A tyrosine flanked by basic residues is the only aromatic side chain at this site on a bacterial cold-shock protein. Around it lie charged loops and short stretches of helix. The binder is an antibody Fv, with residues numbered sequentially along each chain.

Target sequence: MKKLLLIISVLLLTQSALAAKQEYSCDDGKRYCKEMRSCEEAKFYLNQCGVGRLDRDKDGVPCESICR

Starting antibody: VH: QVQLPESGPRLVKPSETLSLTCSVSGESVNNRYQWWTWIRQHPGKGLEWIGNIFITGTTLYSPSLKTRLTISIDTSKNQFYLRLNSATAADTAVYYCARKAGYYLGGIYVPDVIDVWGQGTTVTVSS VL: DIVMTQSPLSLPVTPGEPASISCRSSQSLVDSDGDSRLDWYLQKPGQSPQLLIYLASNRFSGVPDRFSGSGSGTYFTLKISRVEAEDVGVYYCMQDLNRLLTFGQGTKVEIK

This is the structural model for those sequences.
């Protein structure tokens, strides 16, 4: 019983870590805050794809409604 | 006034690497709101986009050139570079560097346009 | 790749007359905001290209109002209401839907 619960907990933790892994691409045409599913995604397009319109006030924080 | 002079060898032998430098003046390449761009124009043909680079070193390459193509940036020299390996006669062209910018101008967003072009440099790939 | 097809490829014109250039894309250029990601450039003889129109219909700063762009989705038109001698050169449409840019073949406008 204890060993099965421990194994299930480890599997759940590893599944959560894998589910947090995201792949983003600069060649998919995303460029608007409303297309962003998370703050992490908005930061990717700002910092890696140079989508400057996501940071209108130029403070380095994209899409303030989802990153604040 | 932003200027983008291209420089590098004007004659390249087949199988060698085509290498060009764009020297940016009038602003810093260290800009989070702009991409630095290479475009070429073949003799008697139209414009072909080669690729873009961002200040972080992130690149986008034309799929047709990607396997031979390296674009790099040096913010300390305010320059960015084109390297195209294994040159052939098909790479003979006028090469332009350019700025692709999206920014606010007078409260109006100007979306992602190529607004500044260099004068172009002719590169010939020949024996 | 998104293929851009211009027509005509050569356009002899008489000064003072209108001119029209079309551009077709192999797929829709409409983005999530409803903008068509299509720009027009002019390369005058011996010069680098210059931007004329962005997002299908917006004139760039300093572009004369005789230039107008129209269209959406897959079909676009650049019009010159009254051609002037300085308007000769090669006109290119360009798409930027996915940041992998492609140009049309160019339309050479020349005085006949």
């Amino acid at each position: 019983m204890k060993k099965l619960l421990l194994i299930i907990s480890v599997l759940l933790l590893t599944q959560s870590a894998l589910a947090a892994k995201q792949e983003y691409s600069c060649d998919d045409g995303k460029r608007y805050c409303k297309e962003m599913r998370s703050c992490e995604e908005a930061k990717f397009y700002l910092n890696q794809c140079g989508v400057g319109r996501l940071d209108r006030d130029k403070d380095g924080v994209p899409c303030e409604s989802i990153c604040r | 006034q932003v200027q983008l002079p291209e420089s590098g060898p004007r004659l390249v032998k087949p199988s060698e690497t085509l290498s060009l430098t764009c020297s940016v003046s009038g602003e810093s390449v260290n800009n989070r709101y702009q991409w630095w761009t290479w475009i070429r124009q073949h003799p008697g043909k139209g414009l072909e986009w080669i690729g873009n680079i961002f200040i972080t070193g992130t690149t986008l390459y034309s799929p047709s050139l990607k396997t031979r193509l390296t674009i790099s940036i040096d913010t300390s020299k305010n320059q960015f570079y084109l390297r195209l390996n294994s040159a052939t006669a098909a790479d003979t062209a006028v090469y332009y560097c350019a700025r692709k910018a999206g920014y606010y101008l007078g409260g109006i967003y100007v979306p992602d346009v190529i607004d500044v072009w260099g004068q172009g440099t002719t590169v010939t790939v020949s024996s | 790749d998104i293929v851009m097809t211009q027509s005509p490829l050569s356009l002899p014109v008489t000064p003072g007359e209108p001119a029209s250039i079309s551009c077709r894309s192999s797929q829709s250029l409409v983005d999530s905001d409803g903008d068509s990601r299509l720009d027009w450039y002019l390369q005058k003889p011996g010069q680098s290209p210059q931007l004329l129109i962005y997002l299908a219909s917006n004139r760039f700063s300093g572009v004369p109002d005789r230039f107008s762009g129209s269209g959406s989705g897959t079909y676009f038109t650049l019009k010159i209401s009254r051609v002037e001698a300085e308007d000769v050169g090669v006109y290119y449409c360009m798409q930027d839907l996915n940041r992998l840019l492609t140009f049309g073949q160019g339309t050479k406008v020349e005085i006949k």

Nothing here is measured: the structures are models, and every statement about binding comes from a computed assessment of the interface.

At the start, the light chain meets the tyrosine, target Y32, and its neighbors R31 and K34. The heavy chain covers target N47 to G50 and reaches R53, R56 and K58. Each variant is made from, and compared with, the best design so far, called the baseline.

## Light-chain 33 and 97

With light-chain D33T + L97H, predicted affinity falls. In the baseline, light-chain D33 in CDR-L1 lies against target Y32 and forms a salt bridge with K34, while the backbone of light-chain L97 in CDR-L3 hydrogen-bonds to target R31. The variant cannot be placed reliably. Threonine has no charge to offer the lysine, a plausible cost, but either swap could be responsible.

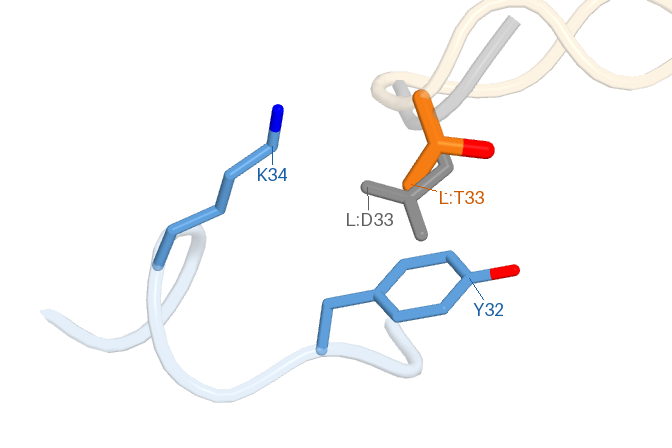
Light-chain D33T beside target Y32 and K34, with the old side chain gray, the new one orange and target residues blue. Here and below, any dashes link polar atoms that lie close in one sampled model; the text counts only contacts that most of the models share.

## Heavy-chain 32, 54 and 60

Heavy-chain R32S + F54H + L60D ranks far lower. Heavy-chain R32 in CDR-H1 hydrogen-bonds to target N47. In CDR-H2, F54 covers target N47, Q48 and G50, and L60 touches target C26 and D27. No dependable model of the new complex emerges. Serine may be too short, histidine too polar, or aspartate repelled by target D27, and these possibilities cannot be separated.

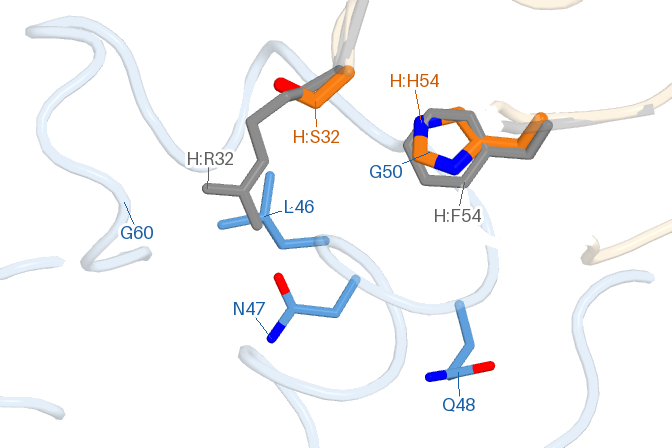
Heavy-chain F54H and R32S, laid onto the earlier pose, near target N47, Q48 and G50.

## Heavy-chain 34 and 103, light-chain 32

Heavy-chain Q34A + Y103I + light-chain S32D is expected to enhance affinity and becomes the baseline. Neither heavy-chain position makes steady contact, before or after. Light-chain S32 hydrogen-bonded to target E35 and, through its backbone, to K34; the aspartate instead rests against target Y32 and K34, where a negative charge should suit the lysine.

The pose also shifts. Heavy-chain W35 moves its hydrogen bond from the backbone of target C49 to that of G50, and heavy-chain T56 gains one to the backbone of target Q48. The improvement belongs to the swaps as a group.

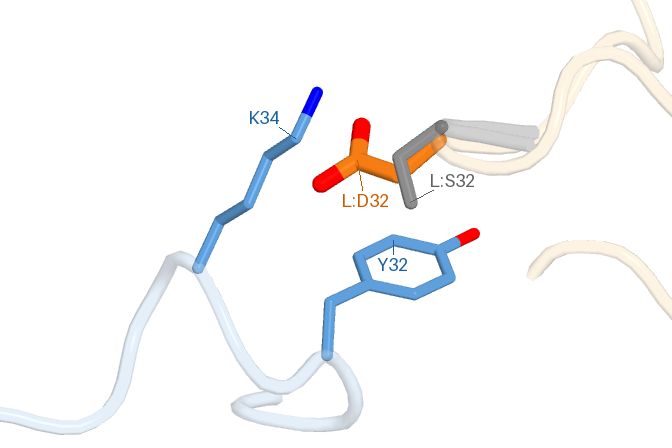
Light-chain S32D near target Y32 and K34, with the old binder laid onto the new pose.

## Heavy-chain 54

Heavy-chain F54L alone sharply lowers predicted affinity. The phenylalanine lies across target Q48, C49 and G50, and with leucine the binding pose becomes uncertain. Since both residues are hydrophobic, shape probably matters: glycine leaves backbone exposed, which a flat ring can cover better than a branched chain.

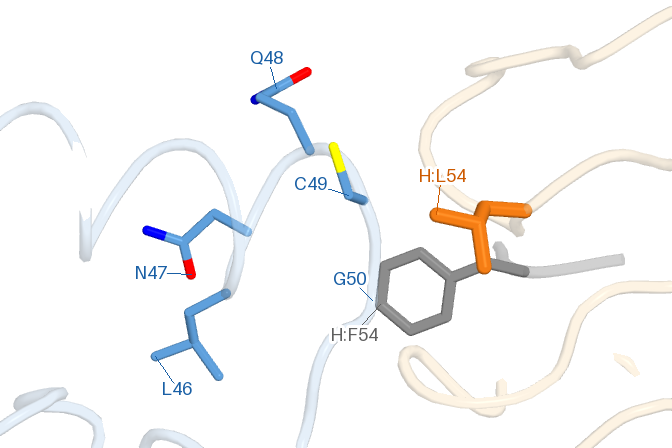
Heavy-chain F54L against target L46 to G50.

## Light-chain 33

The calculation disfavors light-chain D33N. In the current baseline, this aspartate forms a salt bridge with target R56. Asparagine, similar in size but neutral, loses the bridge and touches target Y32. The pose shifts too, returning heavy-chain W35 to target C49 and breaking the bond from heavy-chain T56 to target Q48. The charge seems to help position the whole antibody, consistent with the earlier threonine result.

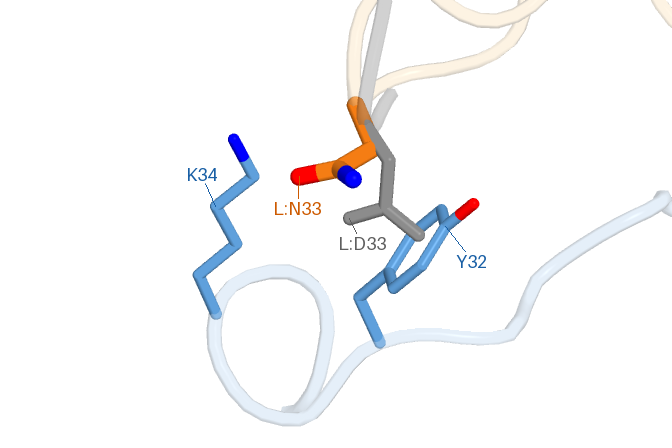
Light-chain D33N near target Y32 and K34, with the old binder laid onto the new pose.

## Light-chain 32

Light-chain D32L is expected to reduce affinity. The aspartate touches target Y32 and K34; leucine keeps the tyrosine contact, reaches E35 and makes a backbone hydrogen bond to K34. Light-chain R99 even gains a bond to the backbone of target C49. These additions evidently do not compensate, perhaps because an acid is a better neighbor for the lysine.

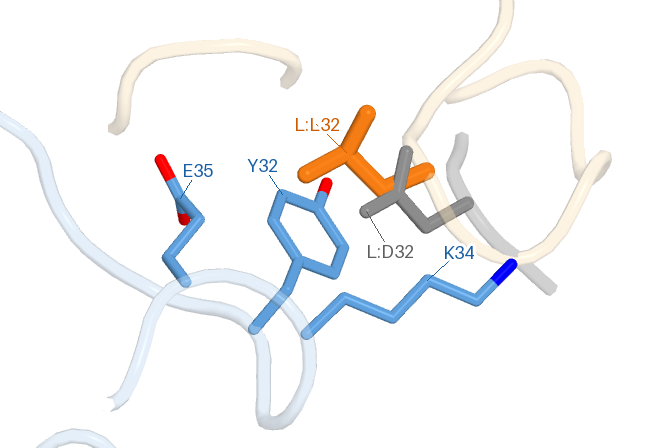
Light-chain D32L beside target Y32, K34 and E35.

## Heavy-chain 33 and 102

For heavy-chain Y33R + G102N, predicted affinity falls steeply. Heavy-chain Y33 in CDR-H1 hydrogen-bonds to target D55 and leans against K58, which heavy-chain G102 in CDR-H3 only grazes. The variant has no trustworthy pose. Arginine removes a ring and may bring positive charge near the lysine, making it the likelier cause, though this pair cannot establish that.

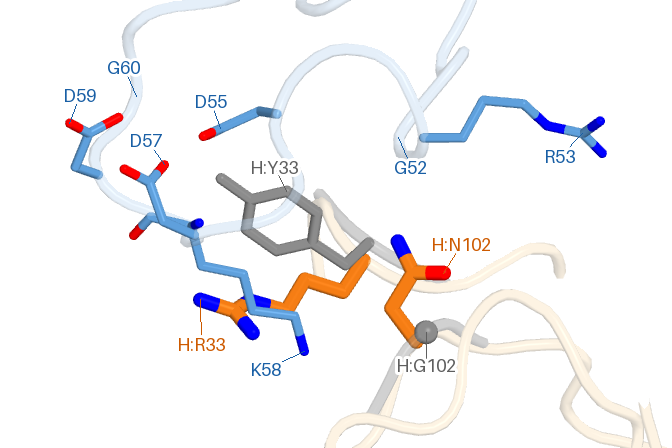
Heavy-chain Y33R and G102N, laid onto the earlier pose, near target D55 and K58.

## Heavy-chain 33 and 54, light-chain 33

Heavy-chain Y33T + F54I + light-chain D33N is strongly disfavored. The swaps remove the tyrosine that meets target D55 and K58, the ring over target Q48 to G50, and the acid paired with target R56. The model finds no convincing arrangement. Light-chain D33N already ranks lower alone, and isoleucine may share leucine's shortcoming, so little can be concluded about the threonine.

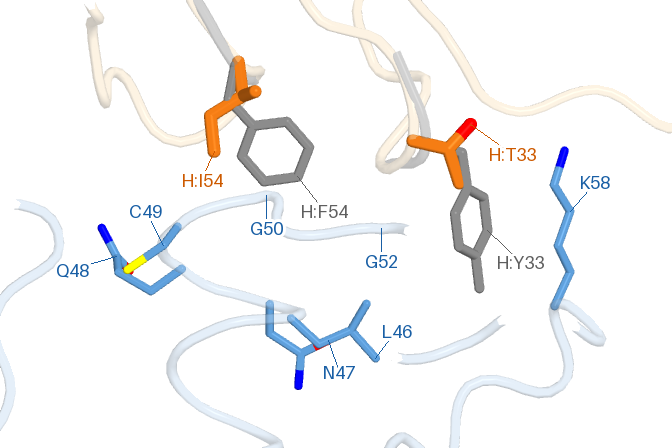
Heavy-chain F54I and Y33T, laid onto the earlier pose, near target Q48, C49, G50 and K58.

## Heavy-chain 108 and 111

Predicted affinity rises with heavy-chain I108S + P111G, and both are carried forward. Neither original CDR-H3 residue contacts the target steadily, and of the replacements only serine brushes it, at R56. Elsewhere, heavy-chain Y109 trades target K58 for G52, heavy-chain W35 gains contact with target C49, and heavy-chain T58 hydrogen-bonds to target Q48. Smaller, more flexible residues may let the loop settle differently.

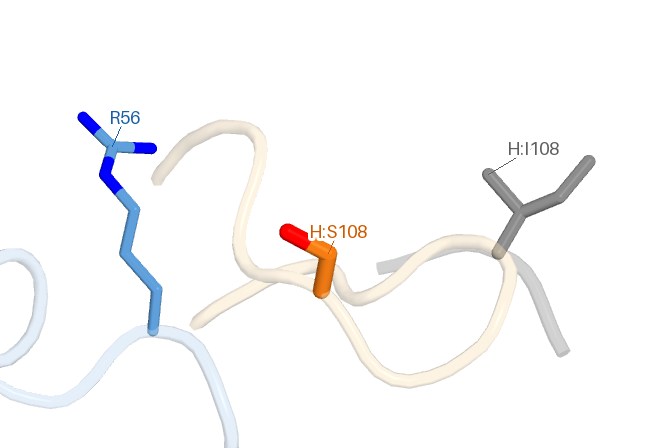
Heavy-chain I108S near target R56, with the old binder laid onto the new pose.

## Heavy-chain 58 and 105, light-chain 99

Heavy-chain T58V + L105V + light-chain R99L ranks about level with the baseline and is not kept. Heavy-chain T58 in CDR-H2 touches target C26 and C49 and hydrogen-bonds to Q48; valine, lacking the hydroxyl, retains only C26. Light-chain R99 in CDR-L3 gives up its bond to the backbone of target C49, and the leucine meets target R31. Heavy-chain 105 has no steady contact in either form.

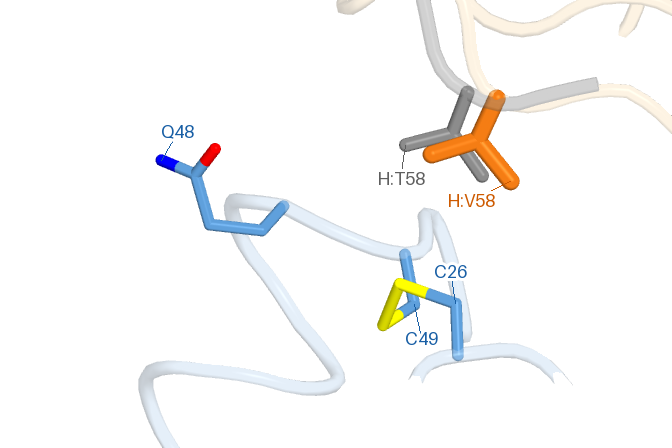
Heavy-chain T58V near target C26, Q48 and C49.

## Heavy-chain 58, light-chain 99

Heavy-chain T58V + light-chain R99L leaves predicted affinity essentially unchanged, so the baseline stands. The same hydrogen bonds disappear, leaving valine against target C26 and leucine against target R31. Heavy-chain L105V therefore seems to have mattered little. The lost bonds may be worth little more than bonds to water, or the two swaps may offset each other.

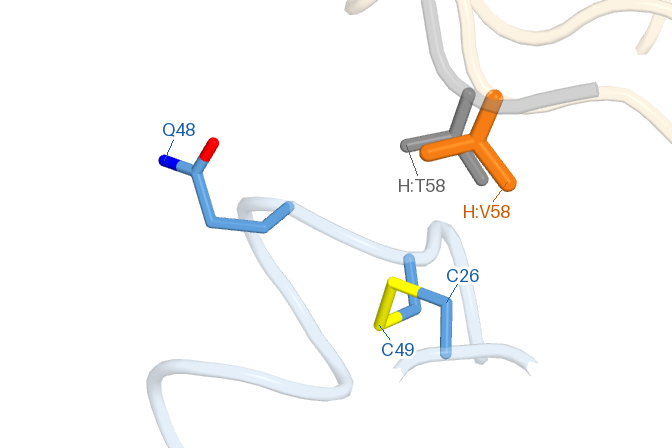
Heavy-chain T58V with target C26, Q48 and C49.

## Heavy-chain 58 and 109, light-chain 31

A large drop in predicted affinity follows heavy-chain T58S + Y109I + light-chain D31Y. Heavy-chain Y109 in CDR-H3 spans target G52, R53 and R56, and its backbone hydrogen-bonds to R56. Light-chain D31 forms a salt bridge with target R53. The variant's placement is unresolved. Serine keeps the hydroxyl that heavy-chain T58 offers target Q48, so losing both a ring and an acid beside the arginines is the more plausible explanation.

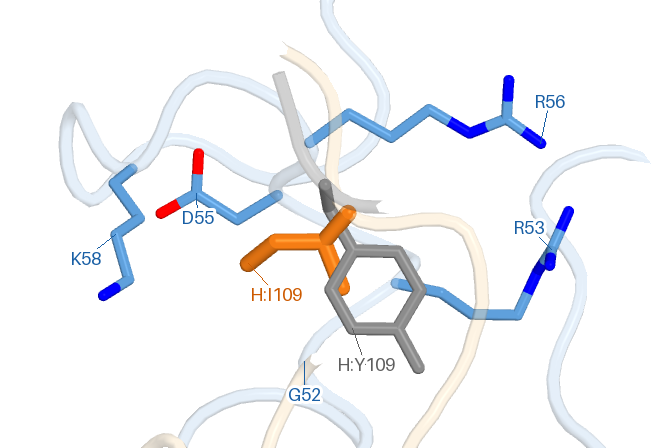
Heavy-chain Y109I beside target G52, R53 and R56.

## Heavy-chain 102

Heavy-chain G102N is favored by the calculation and joins the baseline. The glycine has no steady contact here, and asparagine only skims target G52, so the contacts do not explain the gain. An effect on CDR-H3 shape is possible. The result adds suspicion to heavy-chain Y33R in the earlier pair, although the baseline has since changed.

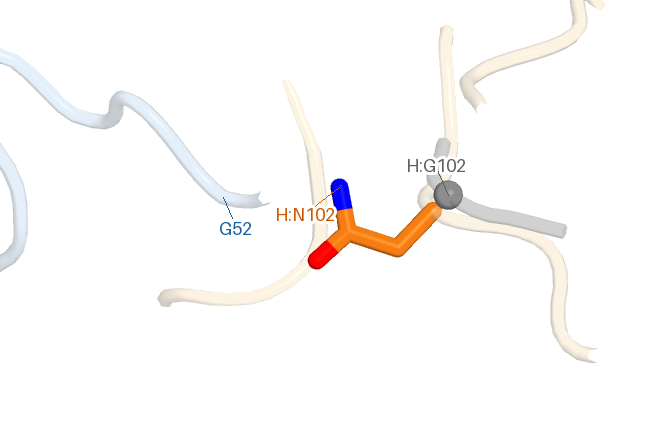
Heavy-chain G102N near target G52.

## Heavy-chain 109, light-chain 32

Heavy-chain Y109R + light-chain D32G is expected to reduce affinity greatly. The new arginine keeps the tyrosine's contacts with target G52, R53 and R56, including the backbone bonds, but puts positive charge among arginines. Light-chain D32 now touches target Y32 and forms a salt bridge with K34, whereas glycine offers only a backbone bond to Y32. Both swaps plausibly worsen the charge match, even with most contacts intact.

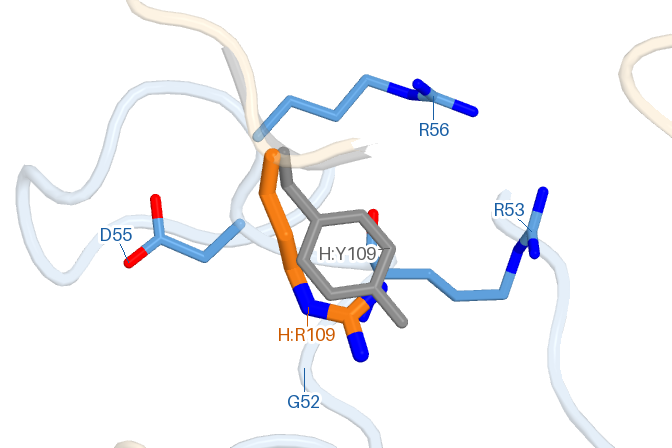
Heavy-chain Y109R beside target G52, R53, D55 and R56.

## Heavy-chain 58 and 60, light-chain 37

Heavy-chain T58V + L60H + light-chain R37L ranks higher and becomes the baseline. Valine keeps the contact with target C26 but loses the bond to Q48, and heavy-chain 60 has no steady partner before or after. Light-chain R37 in CDR-L1 sat close to target R53, a like-charge pairing that leucine removes.

Meanwhile, heavy-chain Y104 gains contact with target D57 and a bond to the backbone of D55. Some contacts of heavy-chain W35 and Y109 lapse, and light-chain R99 approaches target R31. Relief of repulsion at target R53 is a reasonable explanation, but light-chain R37L is not tested alone.

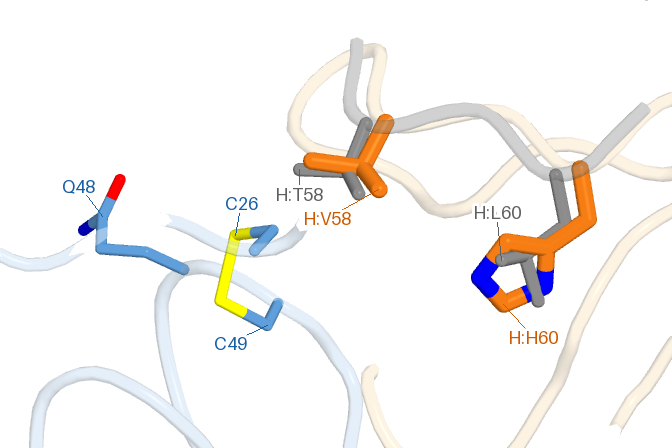
Heavy-chain T58V and L60H near target C26, Q48 and C49.

## Heavy-chain 54, 104 and 109

The calculation places heavy-chain F54S + Y104K + Y109W far below the baseline. Heavy-chain F54 covers target Q48 to G50, heavy-chain Y104 meets target D55, D57 and K58, and heavy-chain Y109 lies along target R53 and R56. No credible complex is modelled. Given the leucine result, serine at heavy-chain 54 could suffice to explain this, leaving the other swaps unjudged.

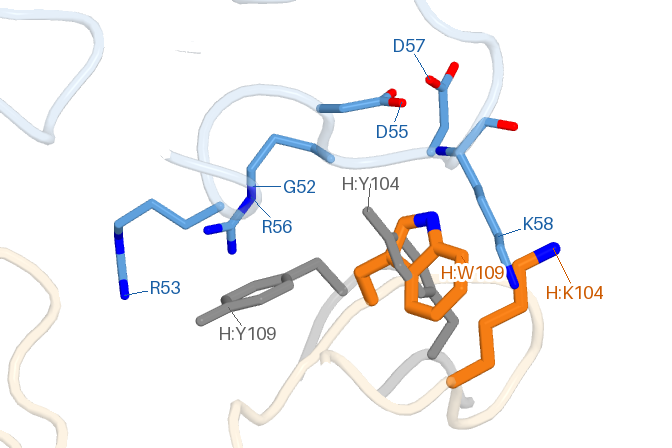
Heavy-chain Y109W and Y104K, laid onto the earlier pose, near target R53 and D55 to K58.

## Heavy-chain 35 and 112, light-chain 98

Predicted affinity falls sharply for heavy-chain W35Q + D112E + light-chain N98S. Heavy-chain W35 rests on target G50 and hydrogen-bonds to its backbone, while heavy-chain D112 has no steady contact and light-chain N98 scarcely reaches target R31. The new pose is in doubt. Glutamine can donate a hydrogen bond but lacks the broad ring, so the tryptophan swap is the leading suspect.

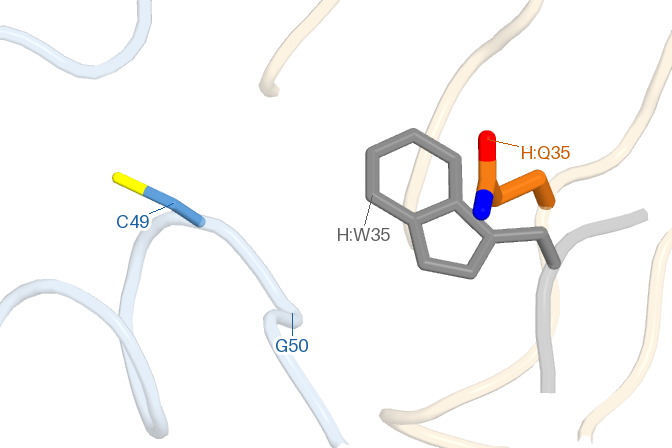
Heavy-chain W35Q beside target C49 and G50.

## What the target wants

The best design carries heavy-chain Q34A + T58V + L60H + G102N + Y103I + I108S + P111G and light-chain S32D + R37L. It ranks far higher than the start, with a confidently modelled interface.

Final antibody: VH: QVQLPESGPRLVKPSETLSLTCSVSGESVNNRYAWWTWIRQHPGKGLEWIGNIFITGVTHYSPSLKTRLTISIDTSKNQFYLRLNSATAADTAVYYCARKANIYLGGSYVGDVIDVWGQGTTVTVSS VL: DIVMTQSPLSLPVTPGEPASISCRSSQSLVDDDGDSLLDWYLQKPGQSPQLLIYLASNRFSGVPDRFSGSGSGTYFTLKISRVEAEDVGVYYCMQDLNRLLTFGQGTKVEIK

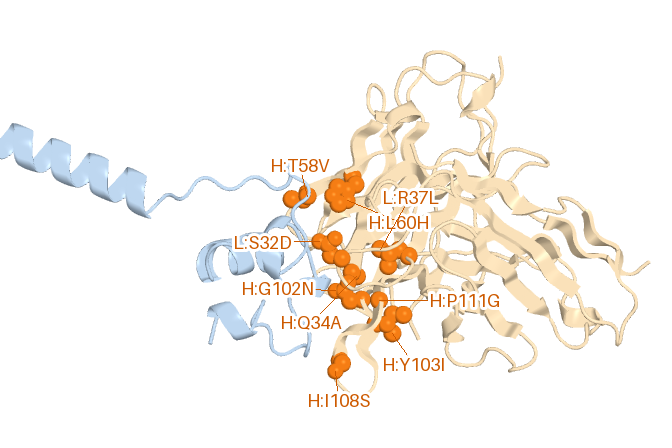
The final complex, with the target pale blue, the binder pale orange and side chains that differ from the start as orange spheres.

The predictions favor flat aromatic side chains over target Q48 to G50. The evidence is firmest for heavy-chain F54, with W35 beside it bonding to the target backbone. Heavy-chain R32 and T56 add hydrogen bonds to target N47 and Q48. Heavy-chain Y33, Y104 and Y109 line the stretch from target R53 to K58, although they are only ever replaced alongside other swaps.

Opposite the basic residues, the predictions favor acids in CDR-L1: light-chain D31 for target R53, D32 for target K34, and D33 for target R53 and R56. Single swaps support the last two. There is more latitude at heavy-chain 58 and light-chain 99, and CDR-H3 positions with little direct contact can still raise predicted affinity.

On this computed evidence, a binder should avoid neutralizing the CDR-L1 aspartates, trading the interface rings for small or branched side chains, and, more tentatively, placing positive charge beside target R53, R56 or K58.